# Reviewing a minibinder against FlgB

A phenylalanine on a helix near the C-terminus is the landmark of this site on FlgB, a flagellar basal body rod protein from Actinomycetota. The binder is a helical protein of 91 residues. All structures and outcomes here are model predictions, and experiments could tell a different story.

Target sequence: MNAIGDTTMRGLEYALDGMKARMDVHANNLTNANTPGFRSARVDFESNLKQALASRDKDLDRTPGPQVKNAMGLADAQGNTVSLETEMTELMKANLMQRTLVNAYNFKVGVLRAAITGR

Starting binder: SVNFIDTFERAEERAEESGDDELADFIEIVFPILLDDDDPEVLEILESAEPPAEADGDPDDPAVQLARVLRQIPALAEGDAESIAEALART

A model of the two together, with the target as the first chain:
Amino acid sequence: MNAIGDTTMRGLEYALDGMKARMDVHANNLTNANTPGFRSARVDFESNLKQALASRDKDLDRTPGPQVKNAMGLADAQGNTVSLETEMTELMKANLMQRTLVNAYNFKVGVLRAAITGR
Amino acid sequence: SVNFIDTFERAEERAEESGDDELADFIEIVFPILLDDDDPEVLEILESAEPPAEADGDPDDPAVQLARVLRQIPALAEGDAESIAEALART
């Protein structure tokens, strides 16, 4: 029973994992804002997911997971690339995107349950 | 309905205008996943929900869940810290 809605739900689960990873990375950047030599990181996943969803022959199991990359930024005198303002904004944005995905996921689950159970 | 399609189209336009490719991709992921054009139950819910309405009510109600998405998408498209923080406070 995986044909109807299965790719959609797995796509949402992939995106939720990506957003969790992104929030974890930004929180870690914030924790290390004063750590000499620390280089900020970021998580990218949307382009891989968009490509996977556009191709019916590609399944999400073959899509690379969320990828941690060095973020671009100027190092300060201590060799640290963290921008507090940027990291706080990105964390808040990722949090709101995560909540949006959760609401979208719950909407699809609710619609599917109503169709199956008549509830 | 004007409310749902207009909300997503306006948010996508704003993300593209601001050069926020990450948000534009996010919207392109959410829109087709969330909005199934061929499902008459989804269309009925879409036509009954009001974007940026308060999403009070039964949290298991798909209409409430969709109303929340419709508030959150425009806040992301505004992109400023105040709009995002205000949307987070309401969730």

Each mutant is compared with the parent sequence, meaning the best binder so far.

## E22I, L66I and Q72E

With E22I, L66I and Q72E, the mutant ranks better and becomes the parent sequence. In binder helix 2, Glu22 pairs with target Arg22 but crowds the acidic Asp44, Glu46 and Glu90. Isoleucine gives up the salt bridge and probably relieves repulsion. In helix 4, Ile66 keeps leucine's contact with target Phe107, while Glu72 retains a hydrogen bond to target Thr100 and adds one to Asn103. No single mutation can take the credit.

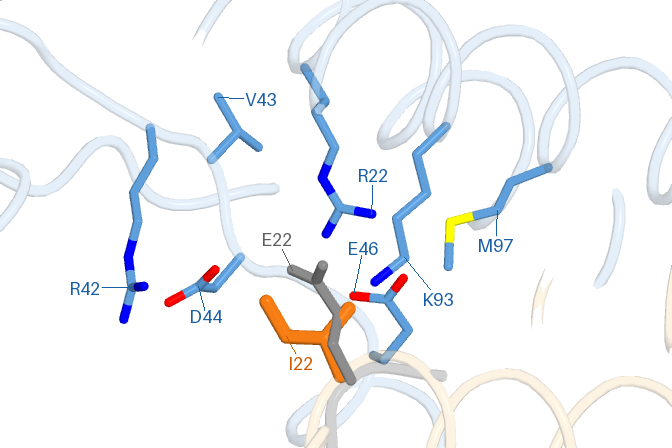
E22I near target Arg22, Asp44 and Glu46, with the old side chain gray, the new one orange and target residues blue. Each close-up shows one of several predicted models, with close polar atoms joined by dashes; the text follows the consensus of the predictions, so the two can differ.

## D25E and I29Y

Predicted affinity falls sharply with D25E and I29Y, both in helix 2. Binder Asp25 forms a salt bridge with target Lys50, and Ile29 packs against target Glu46, Leu49 and Lys50. Both replacements are larger and may crowd this patch, though the mutant has no reliable pose to inspect.

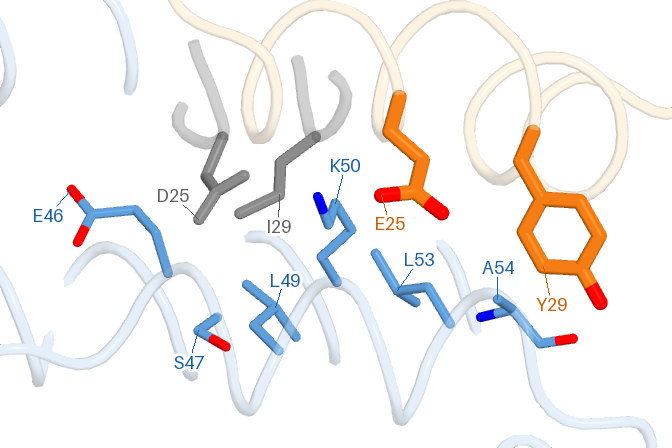
I29Y and D25E overlaid on the parent pose, near target Glu46, Leu49 and Lys50.

## I73L and T91D

The I73L and T91D mutant ranks lower. In helix 4, Ile73 rests on target Thr100, a contact the differently branched leucine does not hold. Binder Glu72 also loses its hydrogen bond to target Asn103. At the binder's tail, Asp91 only grazes target Arg99, as threonine does, so its charge seems to earn little.

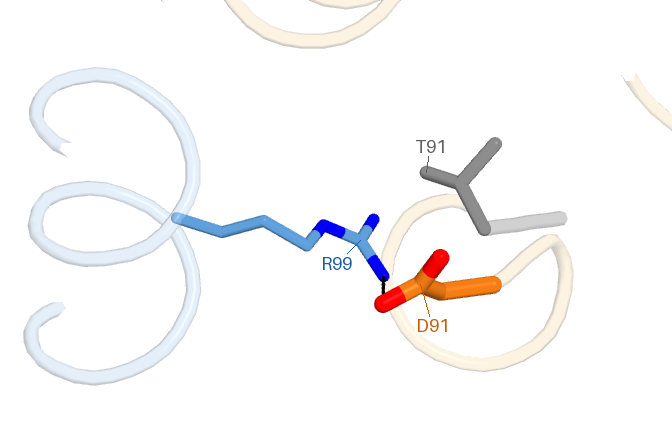
T91D beside target Arg99.

## Q65R and E72Q

Q65R and E72Q, in helix 4, make the modelled interaction much weaker. The model cannot place this mutant with confidence. Binder Gln65 lies against target Asn106 and Phe107, hydrogen bonding to the latter's backbone. Since Gln72 already contacts target Thr100 in the starting design, the long, charged Arg65 is the likelier problem.

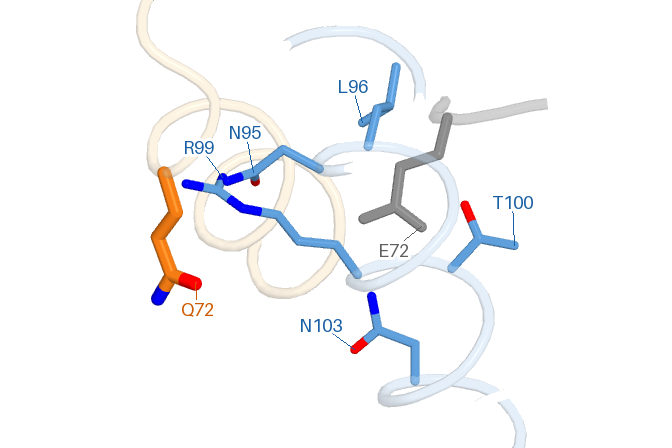
E72Q overlaid on the parent pose, near target Arg99, Thr100 and Asn103.

## L23F and L34I

Combining L23F and L34I in helix 2 is far inferior by the score, and leaves the pose uncertain. Binder Leu34 packs against target Ala104 and Phe107, where branching nearer the backbone may spoil the fit. Leu23 has no stable target contact, so a ring there might instead disturb the binder's fold.

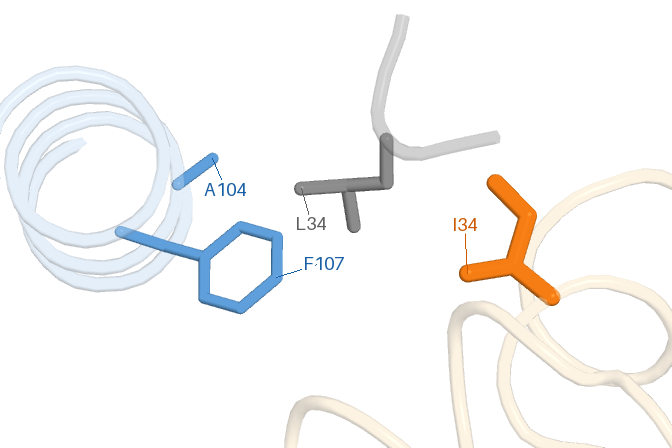
L34I overlaid on the parent pose, beside target Ala104 and Phe107.

## I66V and L76K

With I66V and L76K in helix 4, the mutant ranks much worse. No dependable pose emerges. Valine shortens a side chain touching target Phe107, while lysine puts a charge where Leu76 meets target Leu96 and Met97. Burying that charge would plausibly be costly.

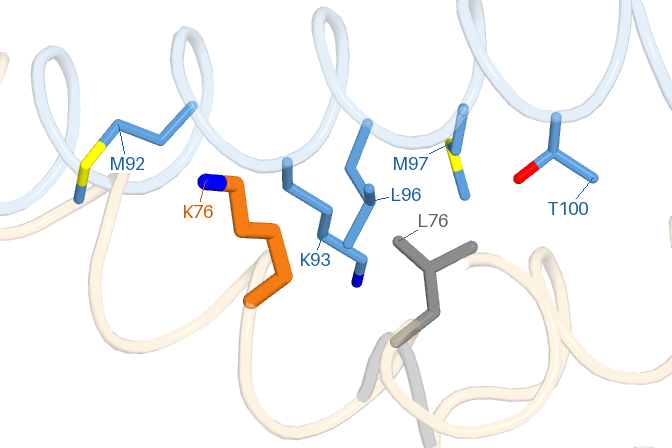
L76K overlaid on the parent pose, near target Leu96 and Met97.

## D36A and T91L

D36A and T91L bring a large fall in predicted affinity. Alanine removes the hydrogen bond from helix 2 to target Thr8, and the terminal Leu91 only brushes target Leu96 and Arg99. The binder shifts, gaining a salt bridge from its Asp39 to target Lys108 but losing packing on target Phe107 and Asn106. Either mutation could drive the shift.

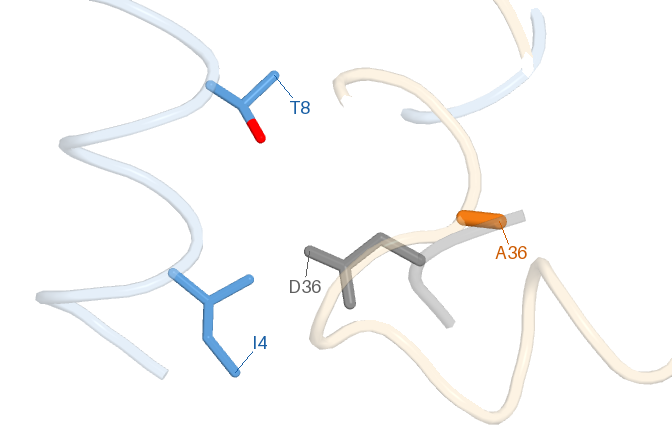
D36A near target Ile4 and Thr8.

## L23S, A87N and L88F

The mutant carrying L23S, A87N and L88F ranks far lower, with no trustworthy pose. In helix 5, Ala87 and Leu88 both cover target Leu96, and Leu88 also reaches Met92, Asn95 and Arg99. A polar amide and a bulky ring may fit this largely nonpolar patch poorly. Ser23 could also loosen the binder's own packing.

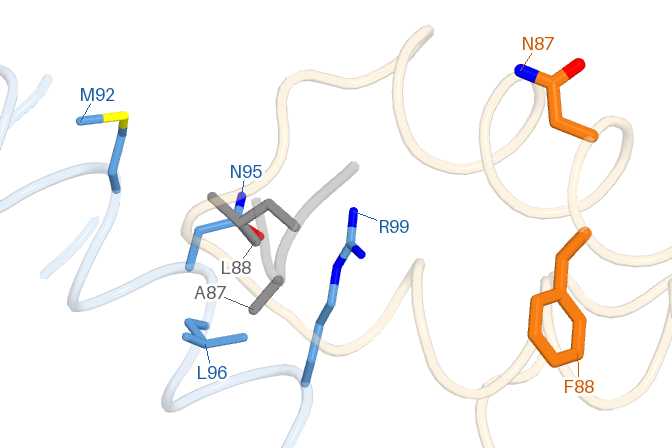
L88F and A87N overlaid on the parent pose, near target Met92, Leu96 and Arg99.

## F26T and I33A

The modelled interaction gets far weaker with F26T and I33A. Binder Phe26 spans target Met19, Met97, Thr100 and Leu101, while Ile33 covers target Thr8 and Leu12. Shrinking both probably strips helix 2 of much of its hydrophobic grip, although the mutant's placement is too uncertain to confirm this.

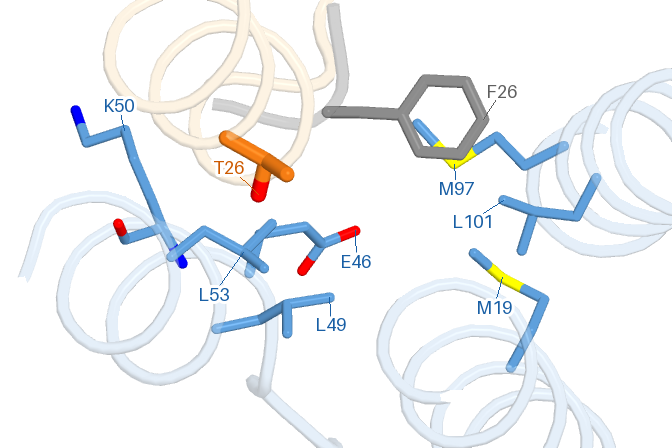
F26T overlaid on the parent pose, near target Met19, Met97 and Leu101.

## P32E and I45A

P32E and I45A raise predicted affinity and are carried forward. In helix 3, Ile45 only skims target Phe107, whereas the smaller alanine settles against target Val111. Glu32 makes just a faint contact with target Leu53, so any benefit may come from removing a proline from helix 2. Binder Leu34 and Asp36 also gain hydrogen bonds to target Lys108 and Thr8, respectively, though some packing is lost elsewhere.

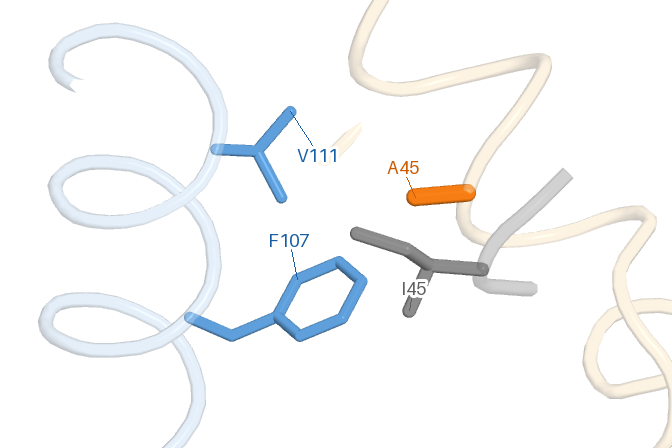
I45A beside target Phe107 and Val111.

## L46S and I66V

With L46S and I66V, the mutant is inferior by the score. Small, polar serine gives up the contact that binder Leu46, in helix 3, makes with target Phe107. Val66 touches that ring in place of Ile66's contacts with target Asn103 and Ala104, and the newly gained hydrogen bonds disappear. Valine does allow a pose here, which casts more suspicion on the earlier L76K.

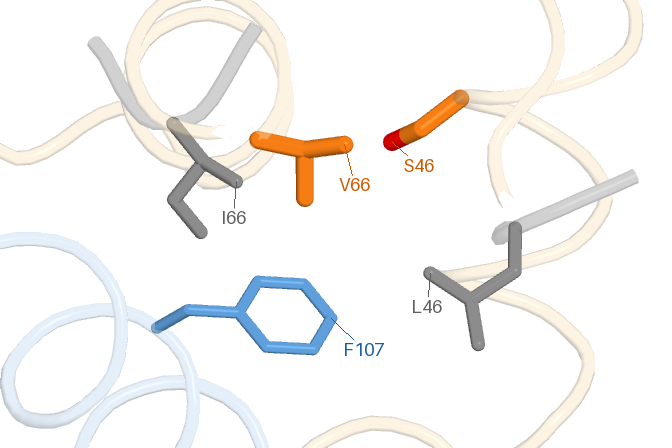
I66V and L46S beside target Phe107, with the old binder overlaid on the new pose.

## I22A, I29M and I66G

I22A, I29M and I66G together rank worse. Binder Ala22 keeps little of isoleucine's contact with target Glu46. Met29 reaches target Ala15 and retains Leu49, but lets go of Glu46, Lys50 and Leu53. Gly66 scarcely meets the target and may destabilize helix 4. The common thread appears to be thinner packing.

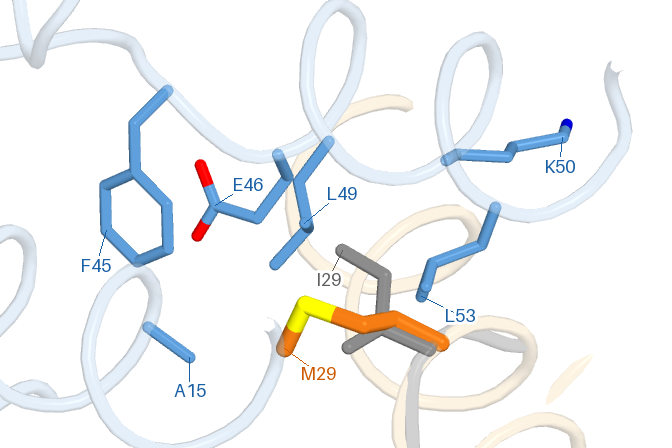
I29M among target Ala15, Glu46, Leu49, Lys50 and Leu53.

## I27V and D36A

The modelled interaction gets stronger with I27V and D36A, making this the new parent sequence. Binder position 27, in helix 2, holds no lasting target contact with either residue. Ala36 surrenders hydrogen bonds to target Thr8 and a salt bridge with Lys58, and rests on target Thr7. Binder Ile33 gains packing and a backbone hydrogen bond with target Thr8, which may compensate. The earlier D36A result may therefore reflect T91L or the different parent.

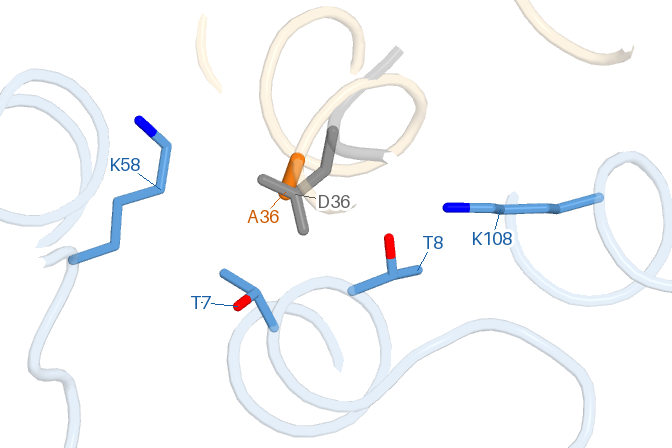
D36A near target Thr7, Thr8 and Lys58.

## D20E and L88F

Predicted affinity drops with D20E and L88F. In a binder loop, the longer Glu20 loses aspartate's salt bridge with target Lys93, suggesting that reach matters as well as charge. Phe88 keeps leucine's contacts with target Met92 and Leu96 and adds Asn95. The ring can thus be accommodated, although binder Ala81 loses its backbone hydrogen bond to target Glu85.

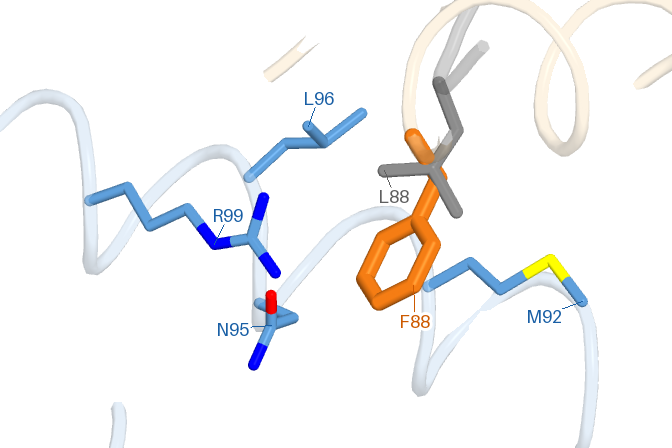
L88F beside target Met92, Asn95 and Leu96.

## I33V, P62D and D80P

The I33V, P62D and D80P mutant ranks much lower. Binder Val33 keeps isoleucine's contacts and adds target Leu53, while Asp62, in helix 4, adds a hydrogen bond to target Asn103. Loop residue Pro80 loses a marginal contact, and neighboring Ala81 loses its hydrogen bond to target Glu85. Proline may distort the entry to helix 5, but the contacts do not explain so large a drop.

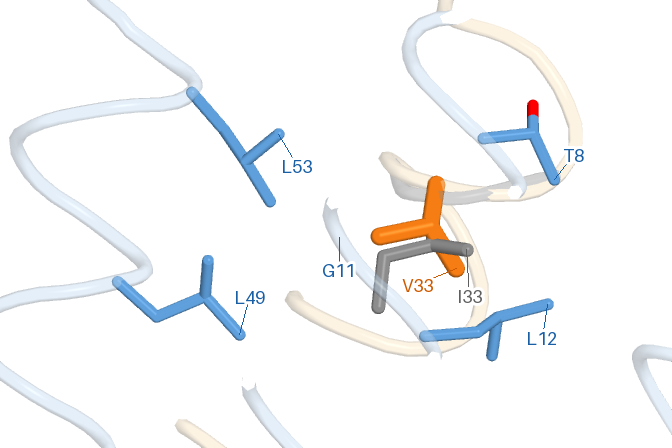
I33V near target Thr8, Leu12 and Leu53.

## I22E and A81P

I22E and A81P leave the mutant far inferior by the score. Binder Glu22 forms salt bridges with target Arg22 and Arg42, but again sits near the acidic Asp44 and Glu46. In helix 5, Pro81 lacks a backbone NH and loses alanine's hydrogen bond and packing with target Glu85. Repulsion and backbone strain may both contribute.

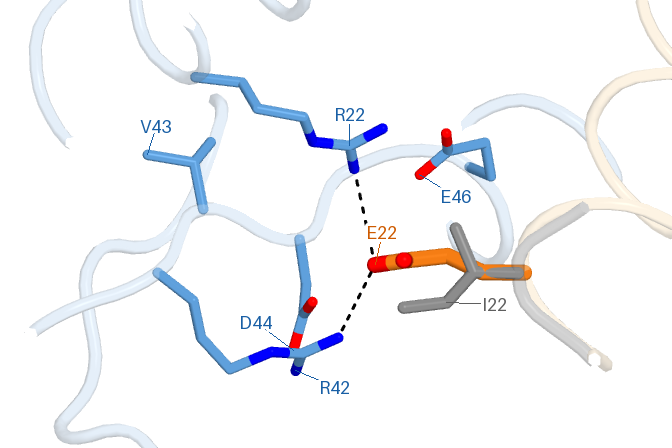
I22E among target Arg22, Arg42, Asp44 and Glu46.

## What the predictions favor

The best design carries E22I, I27V, P32E, D36A, I45A, L66I and Q72E. It ranks far better than the start, with a confidently predicted interface.

Final binder: SVNFIDTFERAEERAEESGDDILADFVEIVFEILLADDDPEVLEALESAEPPAEADGDPDDPAVQIARVLREIPALAEGDAESIAEALART

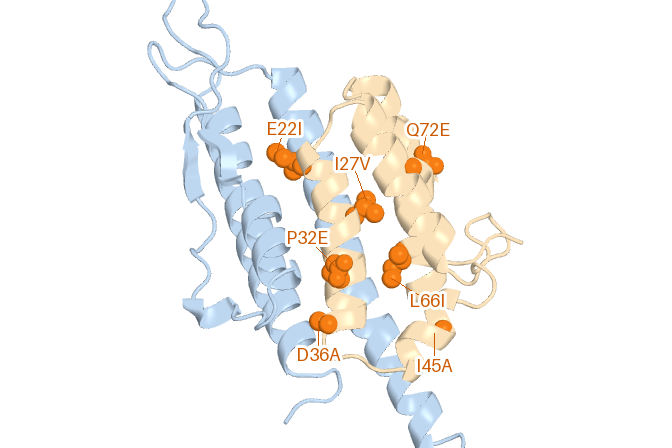
The final complex, with the target pale blue, the binder pale orange and the changed side chains as orange spheres.

Because mutations come in groups, individual preferences remain inferences. The predictions favor hydrophobic cover around target Phe107, supplied by binder Leu34, Leu46 and Ile66, with a small Ala45 against target Val111. Along helix 2, they favor aromatic Phe26 against target Met97 and Leu101, and isoleucines at 29 and 33 against target Leu49 and Leu12. Binder Leu76 and Leu88 provide aliphatic cover for target Leu96.

Acidic side chains suit the target's lysines: binder Asp20 pairs with Lys93, Asp25 and Glu28 with Lys50, and Asp37 and Asp39 with Lys108. Binder Glu72 is retained but has no clear final contact, so its value is uncertain.

The predictions argue against shrinking the large hydrophobic contacts, placing a charge at binder position 76 or an acid at 22, and introducing proline at 80 or 81.